# Mutating a minibinder against a DUF3848 domain-containing protein

The target was a DUF3848 domain-containing protein from Eubacteriales.

Target sequence: MTKQQMKVVAQAEHEMFCLRDLLEGSVPAKVMNRAYEYVIKQDLLSVLRETPLTHQQLSVLTPQRRPLDFLYRLWLKTEYSHIDALRSAVRRETRRIYLKRQTEAFRKEHPMG

Starting minibinder: MSEEEEEFLRKAEEVAERVVKKHRKKGADFVSLSIFKEAMRELKRELGDDAVIDEDQYWIFEDLLYDEFDRSS

Predicted structure:
């Protein structure tokens, strides 16, 4: 990971600590209302830690004091629906399992090949 | 702006300046997590140890720390 990306990750880690600190001081109802934001920001932090970014991509993030919130706000503006993603995953994985079972049933009927 | 908001800002600016000045003498050039934790502890003592810092105040204080480091860079 480049020095530039390490700086962005360090800044994001600082931001994540601050968010957690704020939520730990909040009443439970407020914490629950922000659960989606918290999980998405944890995932964004993992993306920043695990996904090499180019210098050009990092140049957008290095000026941000709160890069997770910056990315989260961009995420909210996408037409991506969390429910649509879950729907797609459910459809894809249940079909994959069904097809695997059909392949296993075929092999039982034709064990020599 | 309310008297309470003005008093918060005055104390927050004083703490940010003091903490940043201390750490710049030690060679720091950015707001590390340890610097932030120290600054927040000092702010809470200035406001009263059981003071509740709302979210707007929390981010305002973090920005004051960043501003203070930027002022010297």
């Amino acid at each position: 990971m480049t020095k530039q990306q390490m700086k962005v990750v360090a800044q994001a880690e600082h931001e994540m600590f601050c968010l957690r600190d704020l939520l730990e001081g909040s009443v439970p109802a407020k914490v629950m209302n922000r659960a989606y934001e918290y999980v998405i920001k944890q995932d964004l932090l993992s993306v920043l830690r695990e996904t090499p970014l180019t210098h050009q991509q990092l140049s957008v993030l290095t000026p941000q004091r709160r890069p997770l919130d910056f990315l989260y706000r961009l995420w909210l503006k996408t037409e991506y629906s969390h429910i649509d993603a879950l729907r797609s995953a459910v459809r894809r994985e249940t079909r994959r399992i069904y097809l695997k079972r059909q392949t296993e049933a075929f092999r039982k009927e034709h064990p020599m090949g | 702006m309310s008297e309470e908001e003005e008093e918060f800002l005055r104390k927050a600016e004083e703490v940010a300046e003091r903490v940043v000045k201390k750490h710049r003498k030690k060679g720091a050039d950015f707001v590390s997590l340890s610097i932030f934790k120290e600054a927040m502890r000092e702010l809470k003592r200035e406001l009263g140890d059981d003071a509740v810092i709302d979210e707007d105040q929390y981010w305002i204080f973090e920005d004051l720390l960043y501003d203070e480091f930027d002022r010297s860079s």

All structures here were modeled, so every effect on binding should be read as a prediction, not a measurement.

## 1. E62N

Binder mutation E62N was predicted to be tolerated, with no clear gain or loss. The glutamate, in helix 3, had formed a salt bridge with target R66, whereas the shorter, neutral asparagine hydrogen-bonded to target H14. Binder F36 also gained contact with target F17, while binder W59 lost contact with target L22. These exchanges may have roughly balanced, and the starting design was kept.

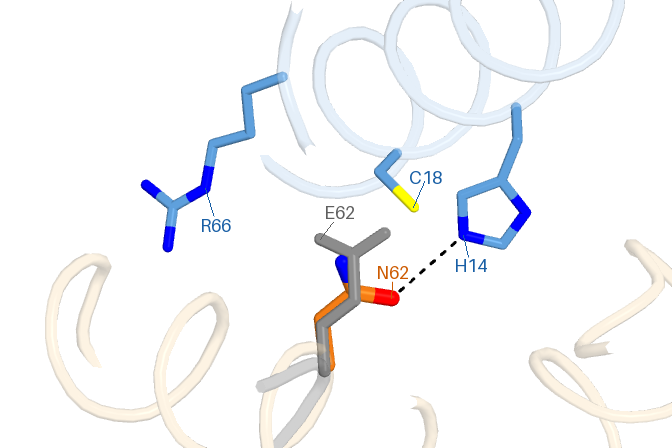
E62N near target H14, C18 and R66, with the old side chain in gray, the new one in orange and target residues in blue. Each close-up shows one of several predicted models, with close polar atoms joined by dashes; some don't hold up in repeat predictions, and the text doesn't count them.

## 2. D67Q

The calculation disfavored D67Q. The binder's aspartate, also in helix 3, had paired with target R65, and with glutamine in its place no reliable complex could be modeled. An amide can hydrogen-bond to arginine but cannot complement its positive charge, which probably mattered here. D67 was retained.

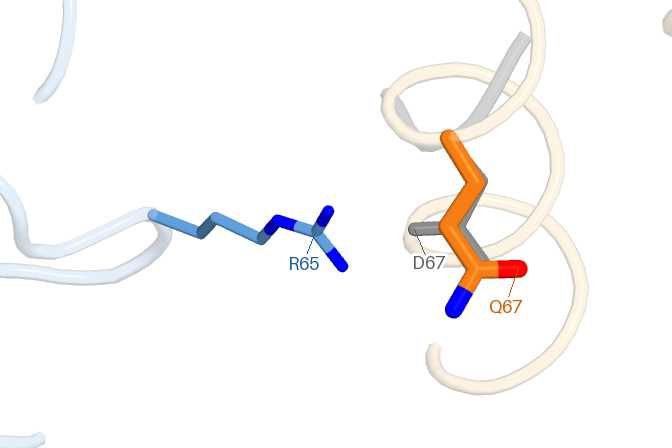
D67Q beside target R65, with the variant superimposed on the earlier design's pose.

## 3. E62S

E62S came out level with the starting design in the prediction. Serine gave up the salt bridge to target R66 and found no lasting partner. Binder W59 lost its packing against target L22, Y66 its hydrogen bond to target Q11, and D70 its salt bridge to target R65. In return, binder D29 paired with target K3, and binder F30 settled against target M6 and K7.

Like the asparagine variant, this suggested that the charge at position 62 was dispensable in the starting design. Serine was not adopted.

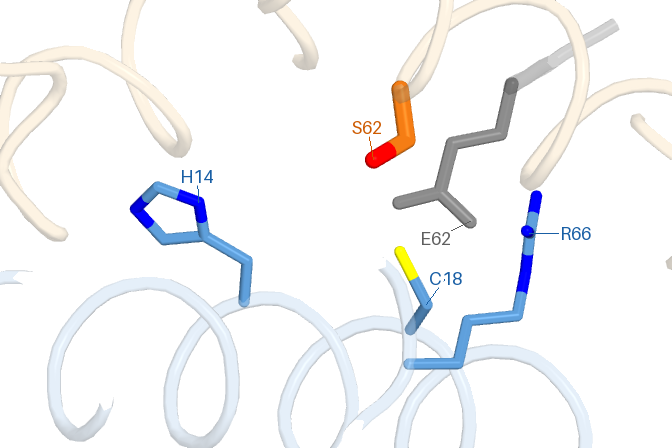
E62S shown with target H14, C18 and R66.

## 4. K26L

The calculation was indifferent to K26L. Neither lysine nor leucine at this position in binder helix 1 made a persistent contact with the target, so exchanging charge for hydrophobicity presumably left the interface with little to gain or lose. The starting design remained the best design so far.

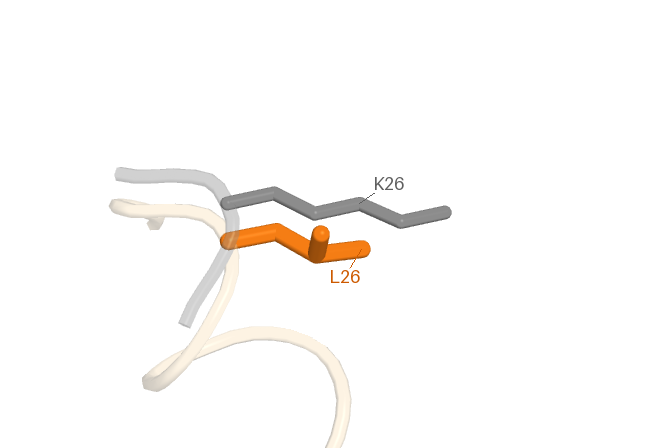
K26L, with no target residue close enough to be drawn.

## 5. E55L

E55L was predicted to stabilize the complex greatly. The glutamate, in binder helix 3, had lain against target L22 and formed a salt bridge with target R34. Leucine only grazed those residues, so new packing at the site itself was an unlikely explanation.

Contacts also shifted elsewhere. Binder F30 gained contact with target A10, and binder V31 with target H14. Binder L33 moved from target H14 and F17 to target E13, and binder W59 lost contact with target C18. Releasing the salt bridge may have let the binder seat itself better along the target helix, though that is an inference. This variant became the best design so far, and L55 was carried forward.

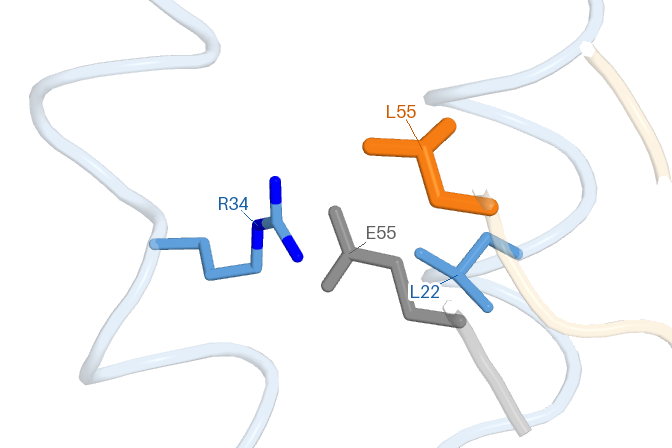
E55L alongside target L22 and R34.

## 6. F36V

F36V fell far behind the E55L design in the prediction. From binder helix 2, the phenylalanine ring had rested against target H14, F17 and C18. The valine variant had no dependable modeled pose. A short, branched side chain could hardly span the same surface, so the ring's area and reach were probably needed. F36 stayed.

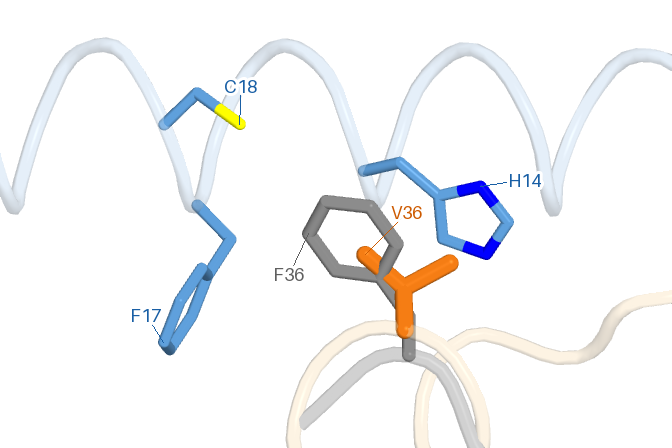
F36V with target H14, F17 and C18, the variant overlaid on the earlier design's pose.

## 7. E62D

The calculation strongly disfavored E62D. In the best design so far, binder E62 packed against target C18 as well as pairing with target R66. With aspartate, the binder could not be placed with confidence.

Aspartate keeps the charge but is one methylene shorter, which may have left a carboxylate poorly positioned near target C18 and E15. Shortness alone was a doubtful explanation, since asparagine and serine had been tolerated, although both were tested before E55L. The mutation was dropped.

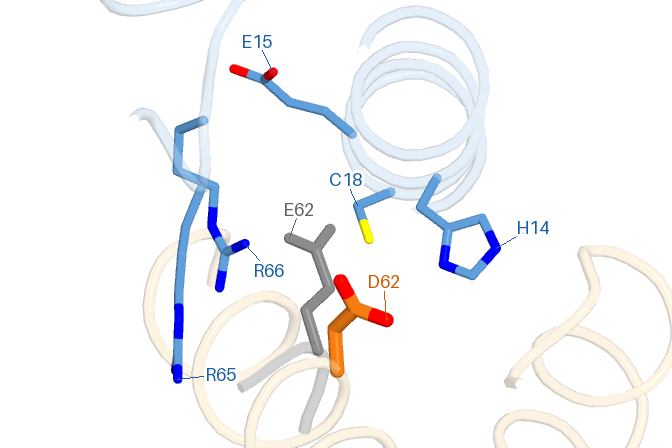
E62D among target H14, E15, C18, R65 and R66.

## 8. Y58I

Y58I was predicted to be highly damaging. This tyrosine in binder helix 3 had covered target C18, D21 and L22 and hydrogen-bonded to D21. The isoleucine variant yielded no convincing arrangement of the two proteins. Tyrosine seemed suited to this mixed surface, offering a ring for the nonpolar parts and a hydroxyl for the carboxylate. Isoleucine removed both, so their contributions could not be separated. Y58 was retained.

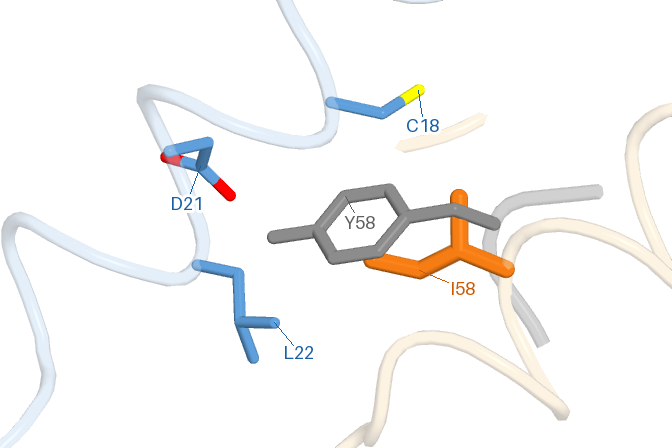
Y58I facing target C18, D21 and L22.

## 9. V31S

With V31S, the calculation pointed to a much less stable complex. Valine, in the binder loop before helix 2, had packed against target H14 and hydrogen-bonded to it through the backbone. Serine has the same backbone groups, yet the variant's position on the target was uncertain. Valine's particular shape may have helped to hold the loop against the histidine, and it was kept.

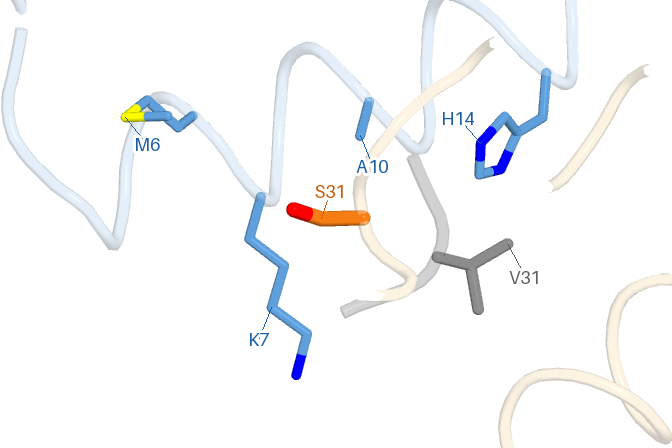
V31S near target M6, K7, A10 and H14, with the variant placed on the earlier design's pose.

## 10. Y66I

Y66I was heavily disfavored by the calculation. The tyrosine, in binder helix 3, had packed against target Q11, H14 and R65 and hydrogen-bonded to H14. No trustworthy pose emerged with isoleucine. A flat ring can lie against histidine and arginine side chains while its hydroxyl engages a polar partner, and isoleucine probably could not replace that combination. The tyrosine remained.

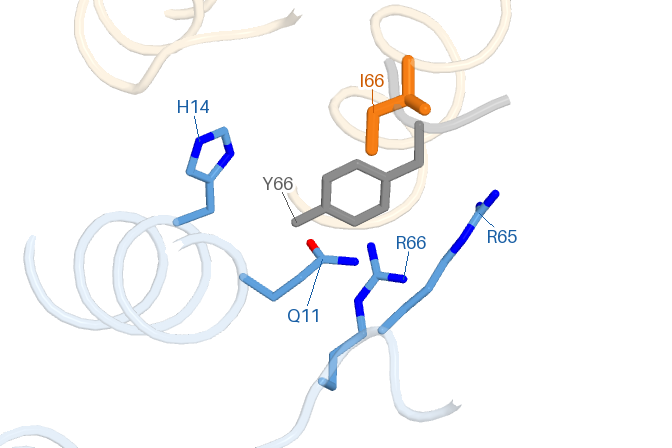
Y66I with target Q11, H14, R65 and R66.

## 11. F30V

F30V was predicted to destabilize the complex severely. The phenylalanine, next to V31 in the binder loop, had leaned on target A10, and the valine variant lacked a well-defined binding mode. Alanine projects very little from a helix, so a large side chain may have been needed to reach it. The ring might also have supported the loop itself. F30 was left in place.

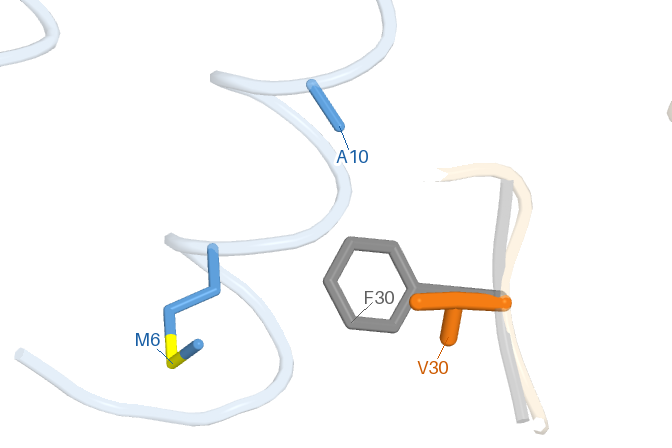
F30V near target M6 and A10, with the variant superimposed on the earlier design's pose.

## 12. K37F

The prediction put K37F far behind the best design so far. Lysine in binder helix 2 had packed against target F17, and phenylalanine did so too. However, binder Y58 lost contact with target L22, and binder Y66 no longer packed against target H14. The rigid ring may have displaced these tyrosines indirectly, whereas the flexible hydrocarbon stem of lysine could adapt to the space. K37 was retained.

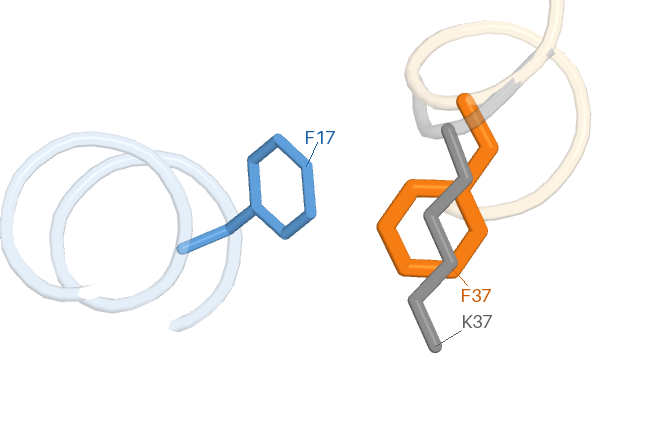
K37F against target F17.

## 13. V31L

V31L was also predicted to be very damaging. Leucine preserved both the packing and the backbone hydrogen bond to target H14. That histidine even gained packing from binder L33 and a hydrogen bond from binder E62, but binder F30 lost contact with target A10.

The larger side chain may have shifted the loop, although the contacts did not fully explain so large a penalty. Together with V31S, this suggested that the position needed valine's compact, β-branched shape. V31 stayed.

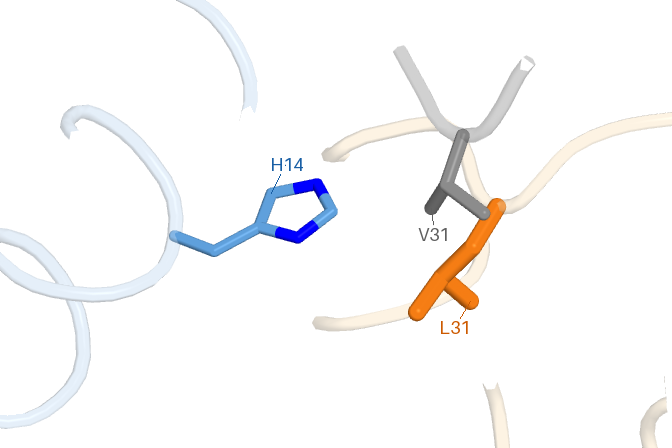
V31L beside target H14.

## 14. I53L

The calculation favored I53L. Isoleucine, in the binder loop before helix 3, had made only glancing contact with target L22, and the same was true of leucine. The contacts therefore did not account for the gain. The E55L + I53L variant became the best design so far.

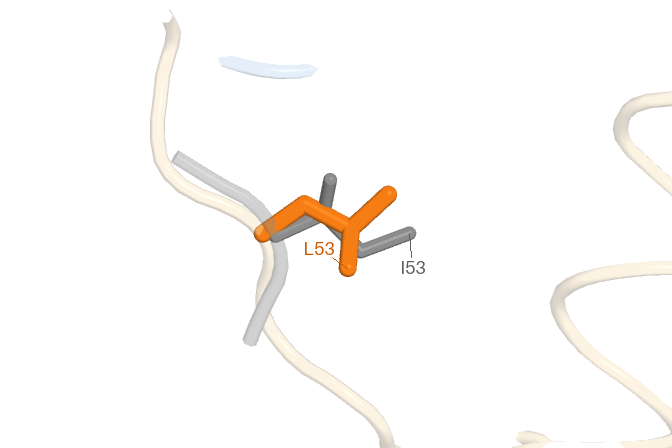
I53L, with no target residue near enough to be shown.

## 15. D63Y

D63Y came out far behind the E55L + I53L design in the prediction. From binder helix 3, the aspartate had formed salt bridges with target R65 and R66, in a target loop. With tyrosine, the model could not settle on a credible complex. Aromatic rings can stack on arginine, but a compact, negative side chain apparently suited this positive patch much better. Lost charge and added bulk could each have contributed. D63 was kept.

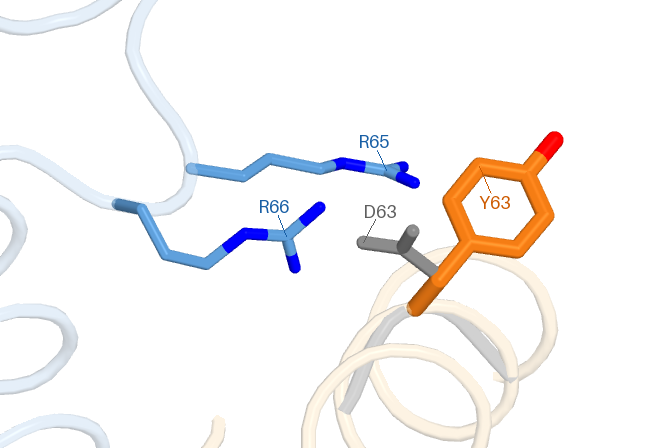
D63Y with target R65 and R66, the variant overlaid on the earlier design's pose.

## 16. E62M

E62M was predicted to be advantageous. Glutamate had touched target C18 and paired with target R66. Methionine gave up the salt bridge and packed against target H14, E15 and C18, while binder W59 gained a backbone hydrogen bond to target R66.

A long, flexible, uncharged side chain probably filled this site without bringing a negative charge near target E15. That reading fitted the other variants: the short, neutral asparagine and serine had brought no gain, and the short, charged aspartate had been strongly disfavored. M62 joined L55 and L53 in the best design so far.

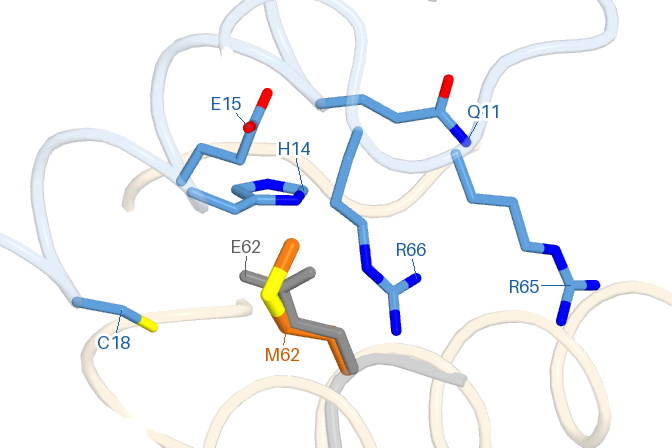
E62M surrounded by target Q11, H14, E15, C18, R65 and R66.

## 17. L53I

The reversion L53I was predicted to be neutral. Either residue at this binder loop position only brushed target L22. Leucine's earlier advantage thus did not reappear with M62 present, suggesting that it depended on context or was less firm than it had seemed. L53 was retained.

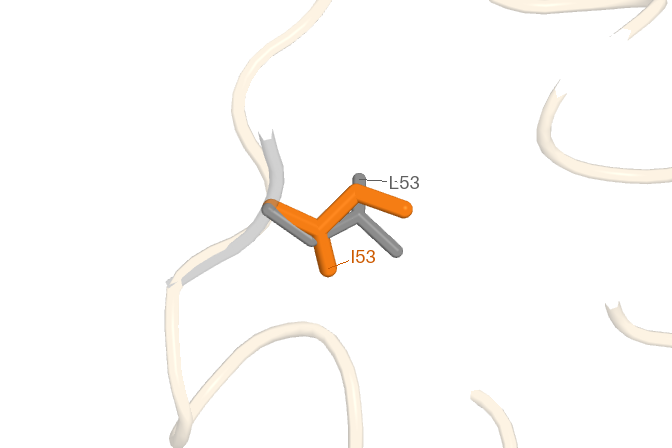
L53I, with no target residue close enough to appear.

## The resulting design

The best design overall was I53L + E55L + E62M. It came out far ahead of the starting design in the prediction, and its interface was modeled with confidence.

Final minibinder: MSEEEEEFLRKAEEVAERVVKKHRKKGADFVSLSIFKEAMRELKRELGDDAVLDLDQYWIFMDLLYDEFDRSS

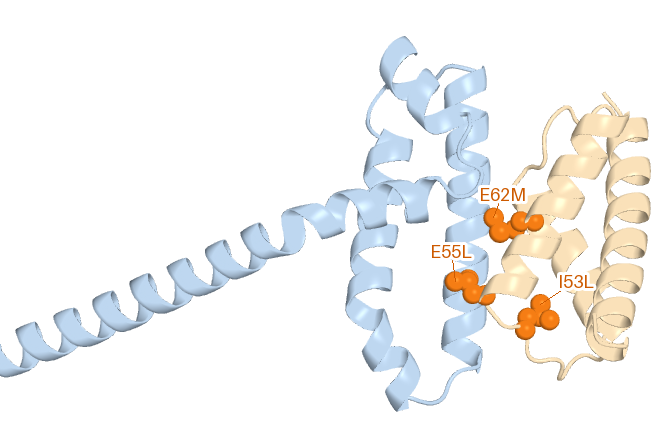
The final complex, with the target in pale blue, the binder in pale orange and the side chains that differ from the start as orange spheres.

## What the predictions favored

Along the target helix from A10 to L22, the predictions favored large, well-fitted side chains: binder F30 on target A10, F36 across target H14, F17 and C18, and the uncharged M62 against target H14, E15 and C18. Binder Y58 and Y66 combined ring packing with hydrogen bonds to target D21 and H14, respectively. Binder position 31 was best served by a compact valine, and position 37 by a flexible lysine against target F17.

At the target's R65 and R66 loop, the predictions favored acidic residues at binder positions 63 and 67. Binder D70 and W59 also engaged this loop, while binder L33, M40 and K44 met target E13, F17 and D21, respectively, but none of these was tested by mutation.

The changes to avoid were shrinking the tested aromatics, replacing V31 with serine or leucine, putting phenylalanine at 37 or aspartate at 62, and removing the charge at 63 or 67. Salt bridges were not all worth keeping, however: at binder positions 55 and 62, the predictions favored leucine and methionine over the glutamates that had formed them.